# Nanobody variants against an AMP-activated protein kinase glycogen-binding domain-containing protein

Target, the AMP-activated protein kinase glycogen-binding domain-containing protein from the PVC group: MKPLKQGKTKAAVEKSTRKTFLLTAAPGSEVYIAGTMNKWNPKQHKMKDTRNNGKYTITLMLPKGLYEYKFVVNGNWQVDPDCQNWVRNPMGTLNSIVNVD

Starting nanobody, numbered sequentially along the chain rather than by an antibody scheme: QVQLQESGGGLVQSGGSLRLSCAASRNISSFYAIGWYRQAPGNQRELVASIEGSGRTFYVDSVKGRFTISRDIAENTVYLQMNSLNPEDTAVYYCKGEGYFDGEFEGYWGKGTQVTVSS

Predicted complex (target, then binder):
Amino acid sequence: MKPLKQGKTKAAVEKSTRKTFLLTAAPGSEVYIAGTMNKWNPKQHKMKDTRNNGKYTITLMLPKGLYEYKFVVNGNWQVDPDCQNWVRNPMGTLNSIVNVD
Amino acid sequence: QVQLQESGGGLVQSGGSLRLSCAASRNISSFYAIGWYRQAPGNQRELVASIEGSGRTFYVDSVKGRFTISRDIAENTVYLQMNSLNPEDTAVYYCKGEGYFDGEFEGYWGKGTQVTVSS
Repeated sequence: MKPLKQGKTKAAVEKSTRKTFLLTAAPGSEVYIAGTMNKWNPKQHKMKDTRNNGKYTITLMLPKGLYEYKFVVNGNWQVDPDCQNWVRNPMGTLNSIVNVD
Repeated sequence: QVQLQESGGGLVQSGGSLRLSCAASRNISSFYAIGWYRQAPGNQRELVASIEGSGRTFYVDSVKGRFTISRDIAENTVYLQMNSLNPEDTAVYYCKGEGYFDGEFEGYWGKGTQVTVSS
């Protein structure tokens, strides 16, 4: 059997870490995060405004890596306005990106 | 269940204008994005312009300054205003919507509308 051309080694299993996402929106909004971490499901990860002051948060346990995401506010998709990192997808739209380290 | 229907295609002289419409069966603000693609005979289907749920727009270089994508949320319709048309714009134009409906994130296509630009 011939050796492989690429010397890829089996990567260590990455431990998940806590990542907190924050969005400011009108109090009483229905806010979700969707992205590569949940196959773009806008109804899976609901964010909470515990203090009813328009600060929505969610903490997810995510493996190390890059994630593309958007927030969904009252059914409307938007980039993270506080994130300075974006990527353009083939349909020309922008997604926020974050590195979970 | 998600339906997109294009209209407004036709035959037009070089230098002319057309406005395409894409009527959606779901609230157009709920889509992740809606875009116009085109396919000329013998070519691959290519993106022309898109609009996100936020209202942000994107255009490929070949149509910038000539085409404008817009939407009317009350009429649940996305438009493509095409000005300064030339014969190279001749194609079937398709509306595509991407979003999460019925349990999956998917792309949905309309059936297309023919645009023919004569010299």

Every structure and every outcome described here is a computer prediction, not a laboratory measurement.

## 1. F58Y and E98L

This variant carries two mutations in the binder. F58, in CDR2, packs against R88 and G92 of the target, while E98, in CDR3, lies against the target's M91. The pair is predicted to be damaging, so the starting design remains the running best. Y58 and L98 keep the same target neighbors as the residues they replace, so the contacts don't explain the loss or show which mutation causes it.

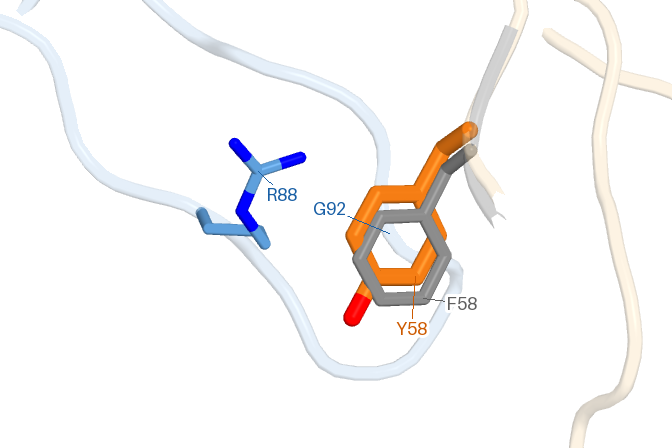
F58Y in close-up, with the old side chain in gray, the new one in orange and target residues R88 and G92 in blue. Only one of the repeated predictions is pictured each time, with dashes for its possible hydrogen bonds; the text counts only contacts that most of the models share.

## 2. F31T and F58Y

F31, in CDR1, makes only slight contact with target W77. F58 again packs on R88 and G92. Together, F31T and F58Y score far below the running best, which is unchanged. T31 still grazes W77, Y58 holds both of its neighbors, and the binder's Y32 even picks up packing on W40. Nothing in these contacts accounts for so large a predicted loss.

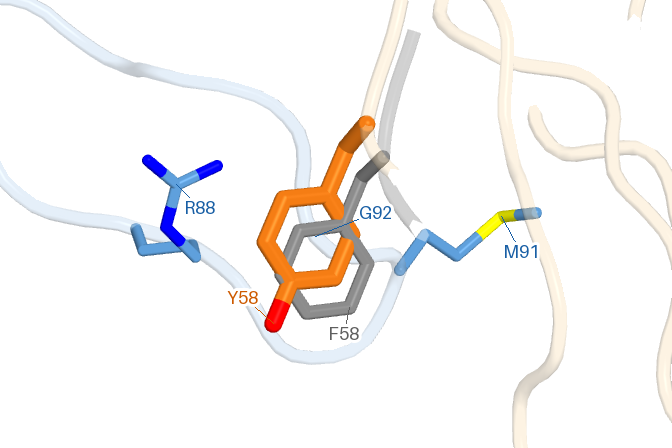
F58Y in close-up, with target residues R88, M91 and G92.

## 3. Y32R and F105V

Y32, in CDR1, packs on K70, W77 and T93 of the target and hydrogen-bonds to N89, T93 and N95. F105, in CDR3, packs on W40 and W77. Replacing both is predicted to be damaging, and the running best stays. R32 still packs on K70 and W77 but loses T93 and all three hydrogen bonds; V105 keeps W40 and loses W77. Two aromatic rings have left a tryptophan-rich surface, which may be the reason, though the two mutations can't be separated.

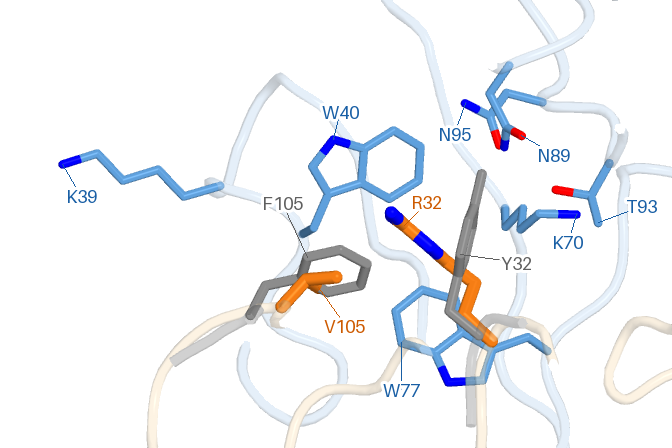
Y32R and F105V in close-up, with target residues K39, W40, K70, W77, N89, T93 and N95.

## 4. S50D

S50 is a small CDR2 residue. It packs on the target's M91, and its side chain hydrogen-bonds to the M91 backbone. As a single mutation, S50D is predicted to be strongly damaging and isn't carried forward. The model doesn't place D50 reliably, so no new contacts can be described. A likely reason is that aspartate brings more bulk and a negative charge to a spot beside a nonpolar methionine.

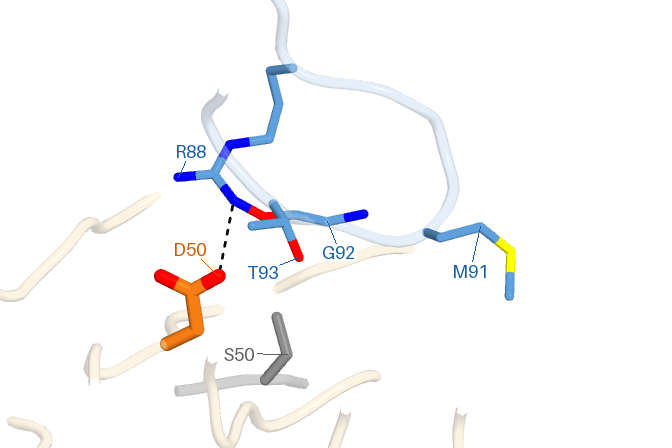
S50D in close-up, with target residues R88, M91, G92 and T93.

## 5. K96I

K96, in CDR3, packs on M91 of the target. K96I, made alone, scores far below the running best, which stays as it was. I96 still packs on M91. Elsewhere in the binder, Y32 gains packing on W40 and Y37 gains a side-chain hydrogen bond to the P90 backbone, while E52 loses its hydrogen bond to the L94 backbone and R56 loses its packing on L94. The loss of lysine's positive charge may matter, but the contacts show no partner for it.

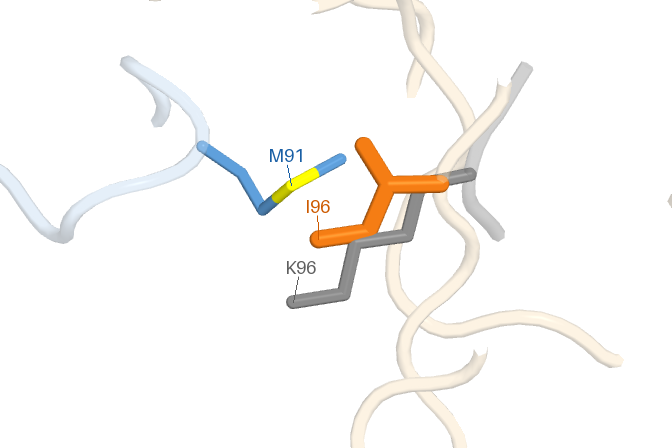
K96I in close-up, with target residue M91.

## 6. S30W and S54E

S30, in CDR1, contributes a hydrogen bond from its own backbone to target W77. S54, in CDR2, only grazes W77. The two mutations together are predicted to be advantageous, and this variant becomes the running best. W30 keeps the backbone hydrogen bond and adds packing on G75. E54 packs on Q78, and its side chain hydrogen-bonds to the V79 backbone. Both larger side chains reach parts of the target that the serines didn't, which probably helps, though their shares are unknown.

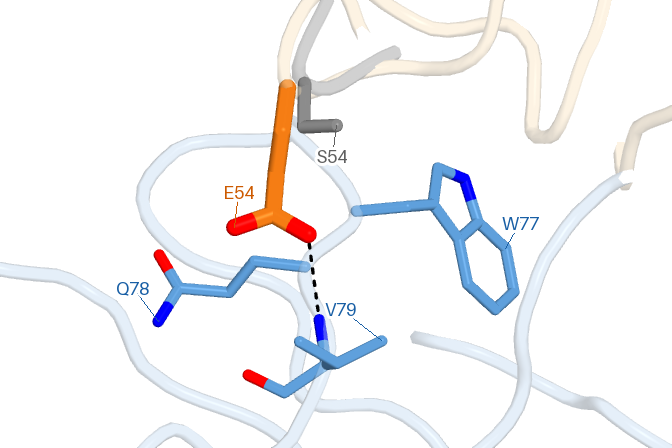
S54E in close-up, with target residues W77, Q78 and V79.

## 7. G53A and F105L

G53, next to E54 in CDR2, touches W77 only lightly. F105 packs on W40 and W77. With both mutated, the variant is predicted to be strongly damaging, and the running best is kept. A53 now packs on W77, and Y37 gains packing on M91, but L105 holds only W40. Leucine has no aromatic ring to set against the target's tryptophans, a plausible cause that this pairing can't prove.

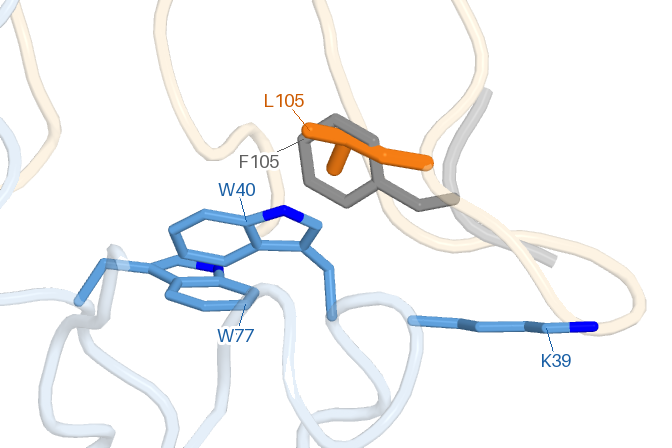
F105L in close-up, with target residues K39, W40 and W77.

## 8. G53F and E54D

These neighboring CDR2 mutations change G53, which has slight contact with W77, and E54, which packs on Q78 and hydrogen-bonds through its side chain to the V79 backbone. The variant scores far below the running best and is dropped. Neither new residue has a dependable predicted position, so its contacts are unknown. Phenylalanine is far bulkier than glycine and may not fit here, but E54D could also contribute.

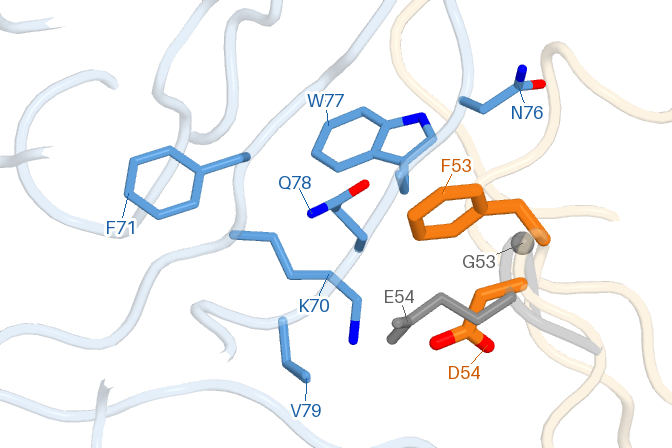
G53F and E54D, laid onto the earlier design's pose, with target residues K70, F71, N76, W77, Q78 and V79.

## 9. Y32F

In the running best, Y32 packs on K70 and W77 and hydrogen-bonds to N89, T93 and N95. Y32F removes only the hydroxyl group. The mutation is predicted to be tolerated, with essentially no change, and Y32 stays in the running best. F32 loses all three hydrogen bonds, retains K70 and W77, and gains packing on W40. The extra aromatic contact may offset the lost polar ones.

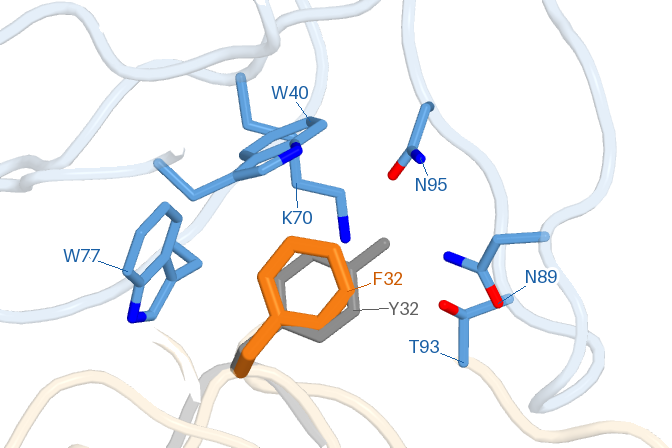
Y32F in close-up, with target residues W40, K70, W77, N89, T93 and N95.

## 10. E54D and F105L

E54 packs on Q78 and reaches the V79 backbone with its side chain; F105 packs on W40 and W77. Changing both is predicted to be strongly damaging, so neither mutation is kept. D54 still packs on Q78 but loses the hydrogen bond, and L105 loses W77. Y32 gains W40, while S50 and R56 give up their packing on M91 and L94. Aspartate's shorter side chain may fall short of V79, although F105L could be just as responsible.

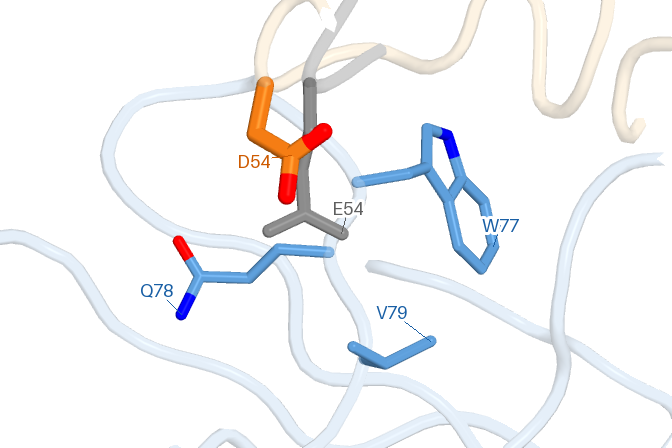
E54D in close-up, with target residues W77, Q78 and V79.

## 11. I34F and E52I

I34, in CDR1, has marginal contact with M91. E52, in CDR2, forms a salt bridge with target K70, packs on T93 and hydrogen-bonds through its side chain to the L94 backbone. The double variant scores far below the running best, which stands. Neither F34 nor I52 is placed with confidence. Isoleucine is uncharged and can't form the salt bridge with K70, a reasonable suspect, but the bulkier F34 isn't ruled out.

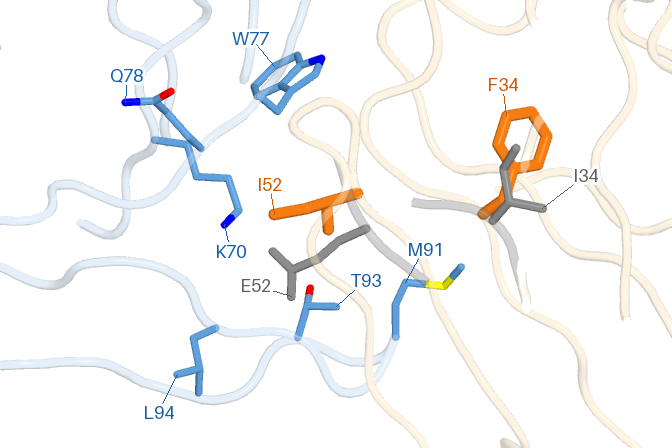
E52I and I34F in close-up, with target residues K70, W77, Q78, M91, T93 and L94.

## 12. E52D

Here E52, with the same three interactions, is replaced by the shorter acid aspartate and nothing else changes. E52D is predicted to be advantageous and enters the running best. D52 keeps its packing on T93 but loses both the salt bridge with K70 and the hydrogen bond to L94. Y32 gains packing on W40, S50 stops packing on M91 while keeping its hydrogen bond there, and R56 leaves L94. Fewer contacts accompany a better prediction, so they don't explain the gain.

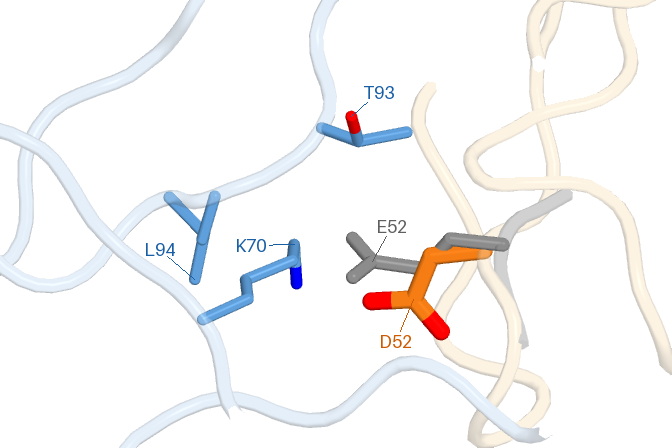
E52D in close-up, with target residues K70, T93 and L94.

## 13. F58Y

F58 packs on R88 and G92, and this variant adds a hydroxyl group to its ring with no other mutation. F58Y is predicted to be tolerated, scoring level with the running best, which keeps F58. Y58 packs on the same two residues. With the aromatic ring preserved, a neutral result is unsurprising, at least in this version of the binder.

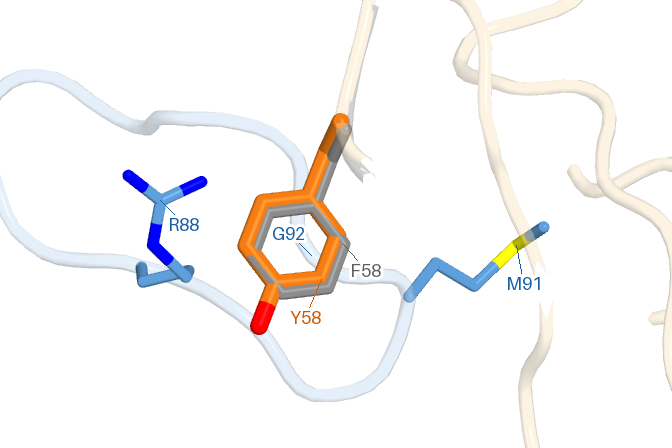
F58Y in close-up, with target residues R88, M91 and G92.

## 14. S50P and Y100G

The side chain of S50 hydrogen-bonds to the M91 backbone. Y100, in CDR3, packs on N41 and P42 and hydrogen-bonds to N41. Replacing both is predicted to be strongly damaging, and the running best is unchanged. Neither P50 nor G100 has a trustworthy modelled position. Proline's side chain can't hydrogen-bond and glycine has no ring to pack, so either mutation could be at fault.

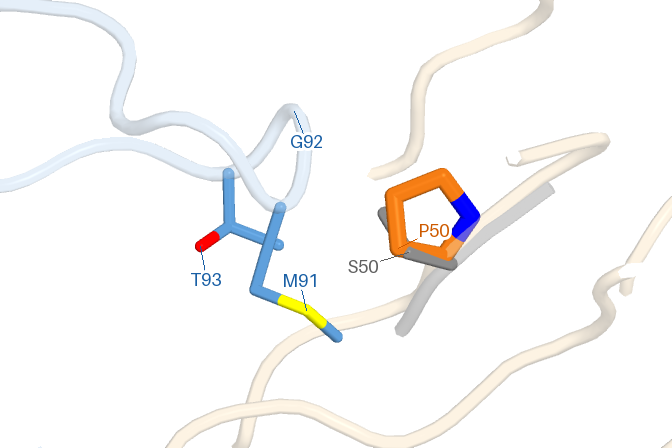
S50P in close-up, with target residues M91, G92 and T93.

## 15. W30Y and K96G

W30 packs on G75 and hydrogen-bonds from its backbone to W77; K96 packs on M91. This variant scores far below the running best and is set aside. Y30 retains both of W30's interactions, whereas G96 hardly meets M91. A33 gains packing on T93 and F105 gains W77. The missing lysine side chain is the likelier cause, but W30Y wasn't tested alone.

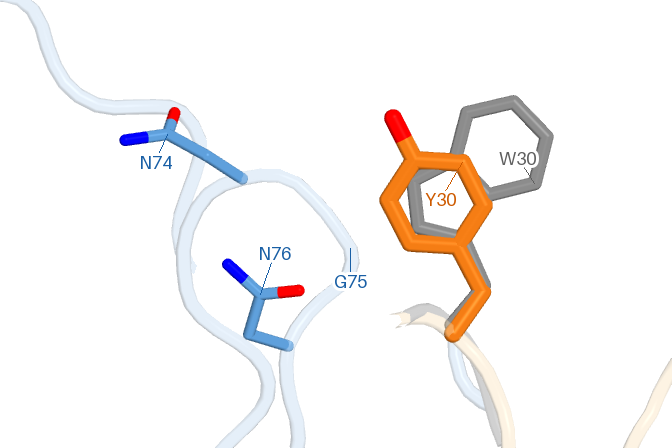
W30Y in close-up, with target residues N74, G75 and N76.

## 16. W30V and A33W

Both mutations are in CDR1: W30 has the contacts just described, and A33 packs on M91. The pair is predicted to be strongly damaging, leaving the running best in place. V30 keeps the packing on G75 and the backbone hydrogen bond to W77. W33 packs on M91 and T93, F105 gains W77, and K96 loses M91. Tryptophan is much larger than alanine and may crowd this area, though the loss of W30's ring could also count.

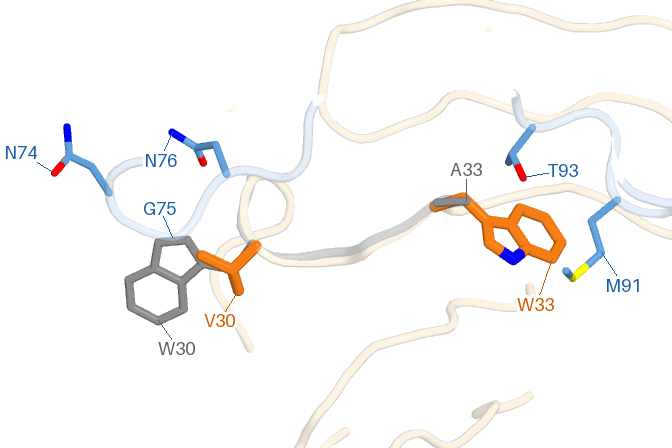
W30V and A33W in close-up, with target residues N74, G75, N76, M91 and T93.

## 17. Y32F and E98A

Y32 now packs on W40, K70, W77 and N89 and hydrogen-bonds to N89 and N95. E98 packs on M91. Together the mutations are predicted to be advantageous, and the variant becomes the running best. F32 keeps W40, K70 and W77 but loses its contacts with both asparagines. A98 only skims M91, and Y100 gains packing on W40. A small, uncharged residue may suit position 98, but the gain can't be assigned to either mutation.

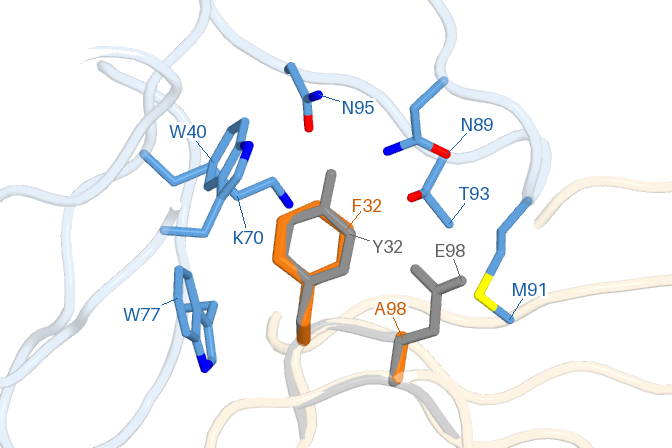
Y32F and E98A in close-up, with target residues W40, K70, W77, N89, M91, T93 and N95.

## The best design and what this target wants

The last variant is the overall best, predicted to bind far better than the starting design. It carries S30W, Y32F, E52D, S54E and E98A: QVQLQESGGGLVQSGGSLRLSCAASRNISWFFAIGWYRQAPGNQRELVASIDGEGRTFYVDSVKGRFTISRDIAENTVYLQMNSLNPEDTAVYYCKGAGYFDGEFEGYWGKGTQVTVSS

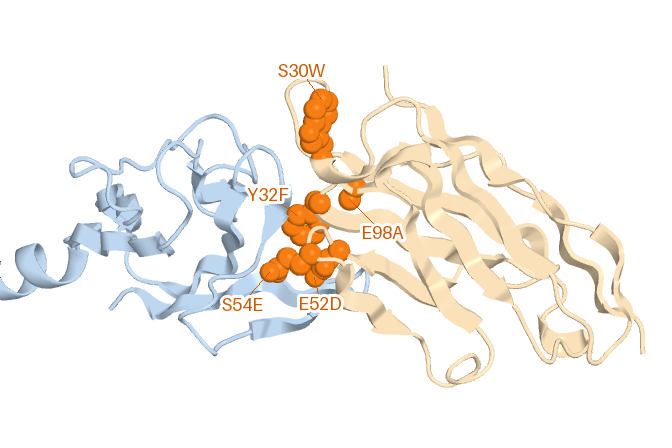
The whole final complex, with the target in pale blue, the binder in pale orange and the side chains that differ from the start as orange spheres.

The predictions favor aromatic side chains against the target's W40 and W77. At position 32, phenylalanine and tyrosine both serve, while arginine appears only in a losing pair. F105 looks worth keeping: valine and leucine lose each time, though always alongside another mutation. Y100 covers W40, N41 and P42, and its one replacement, glycine, also fails in company. At 58, either aromatic ring is acceptable in the later design.

Around M91, the predictions favor restraint. S50 should stay small and able to hydrogen-bond, since aspartate alone is strongly damaging. K96 should stay lysine, since isoleucine alone costs a great deal. A33 is best left small, and alanine at 98 looks promising; both readings rest on paired mutations.

Along the edge formed by G75, Q78 and V79, W30 and E54 arrive together with a gain. Shortening E54 to aspartate never pays, but it is never tried alone. At 52 the preference reverses: aspartate beats glutamate in a clean comparison, for reasons the contacts leave open. Position 53 is best left as glycine, with the caution that both of its replacements were tested beside other changes.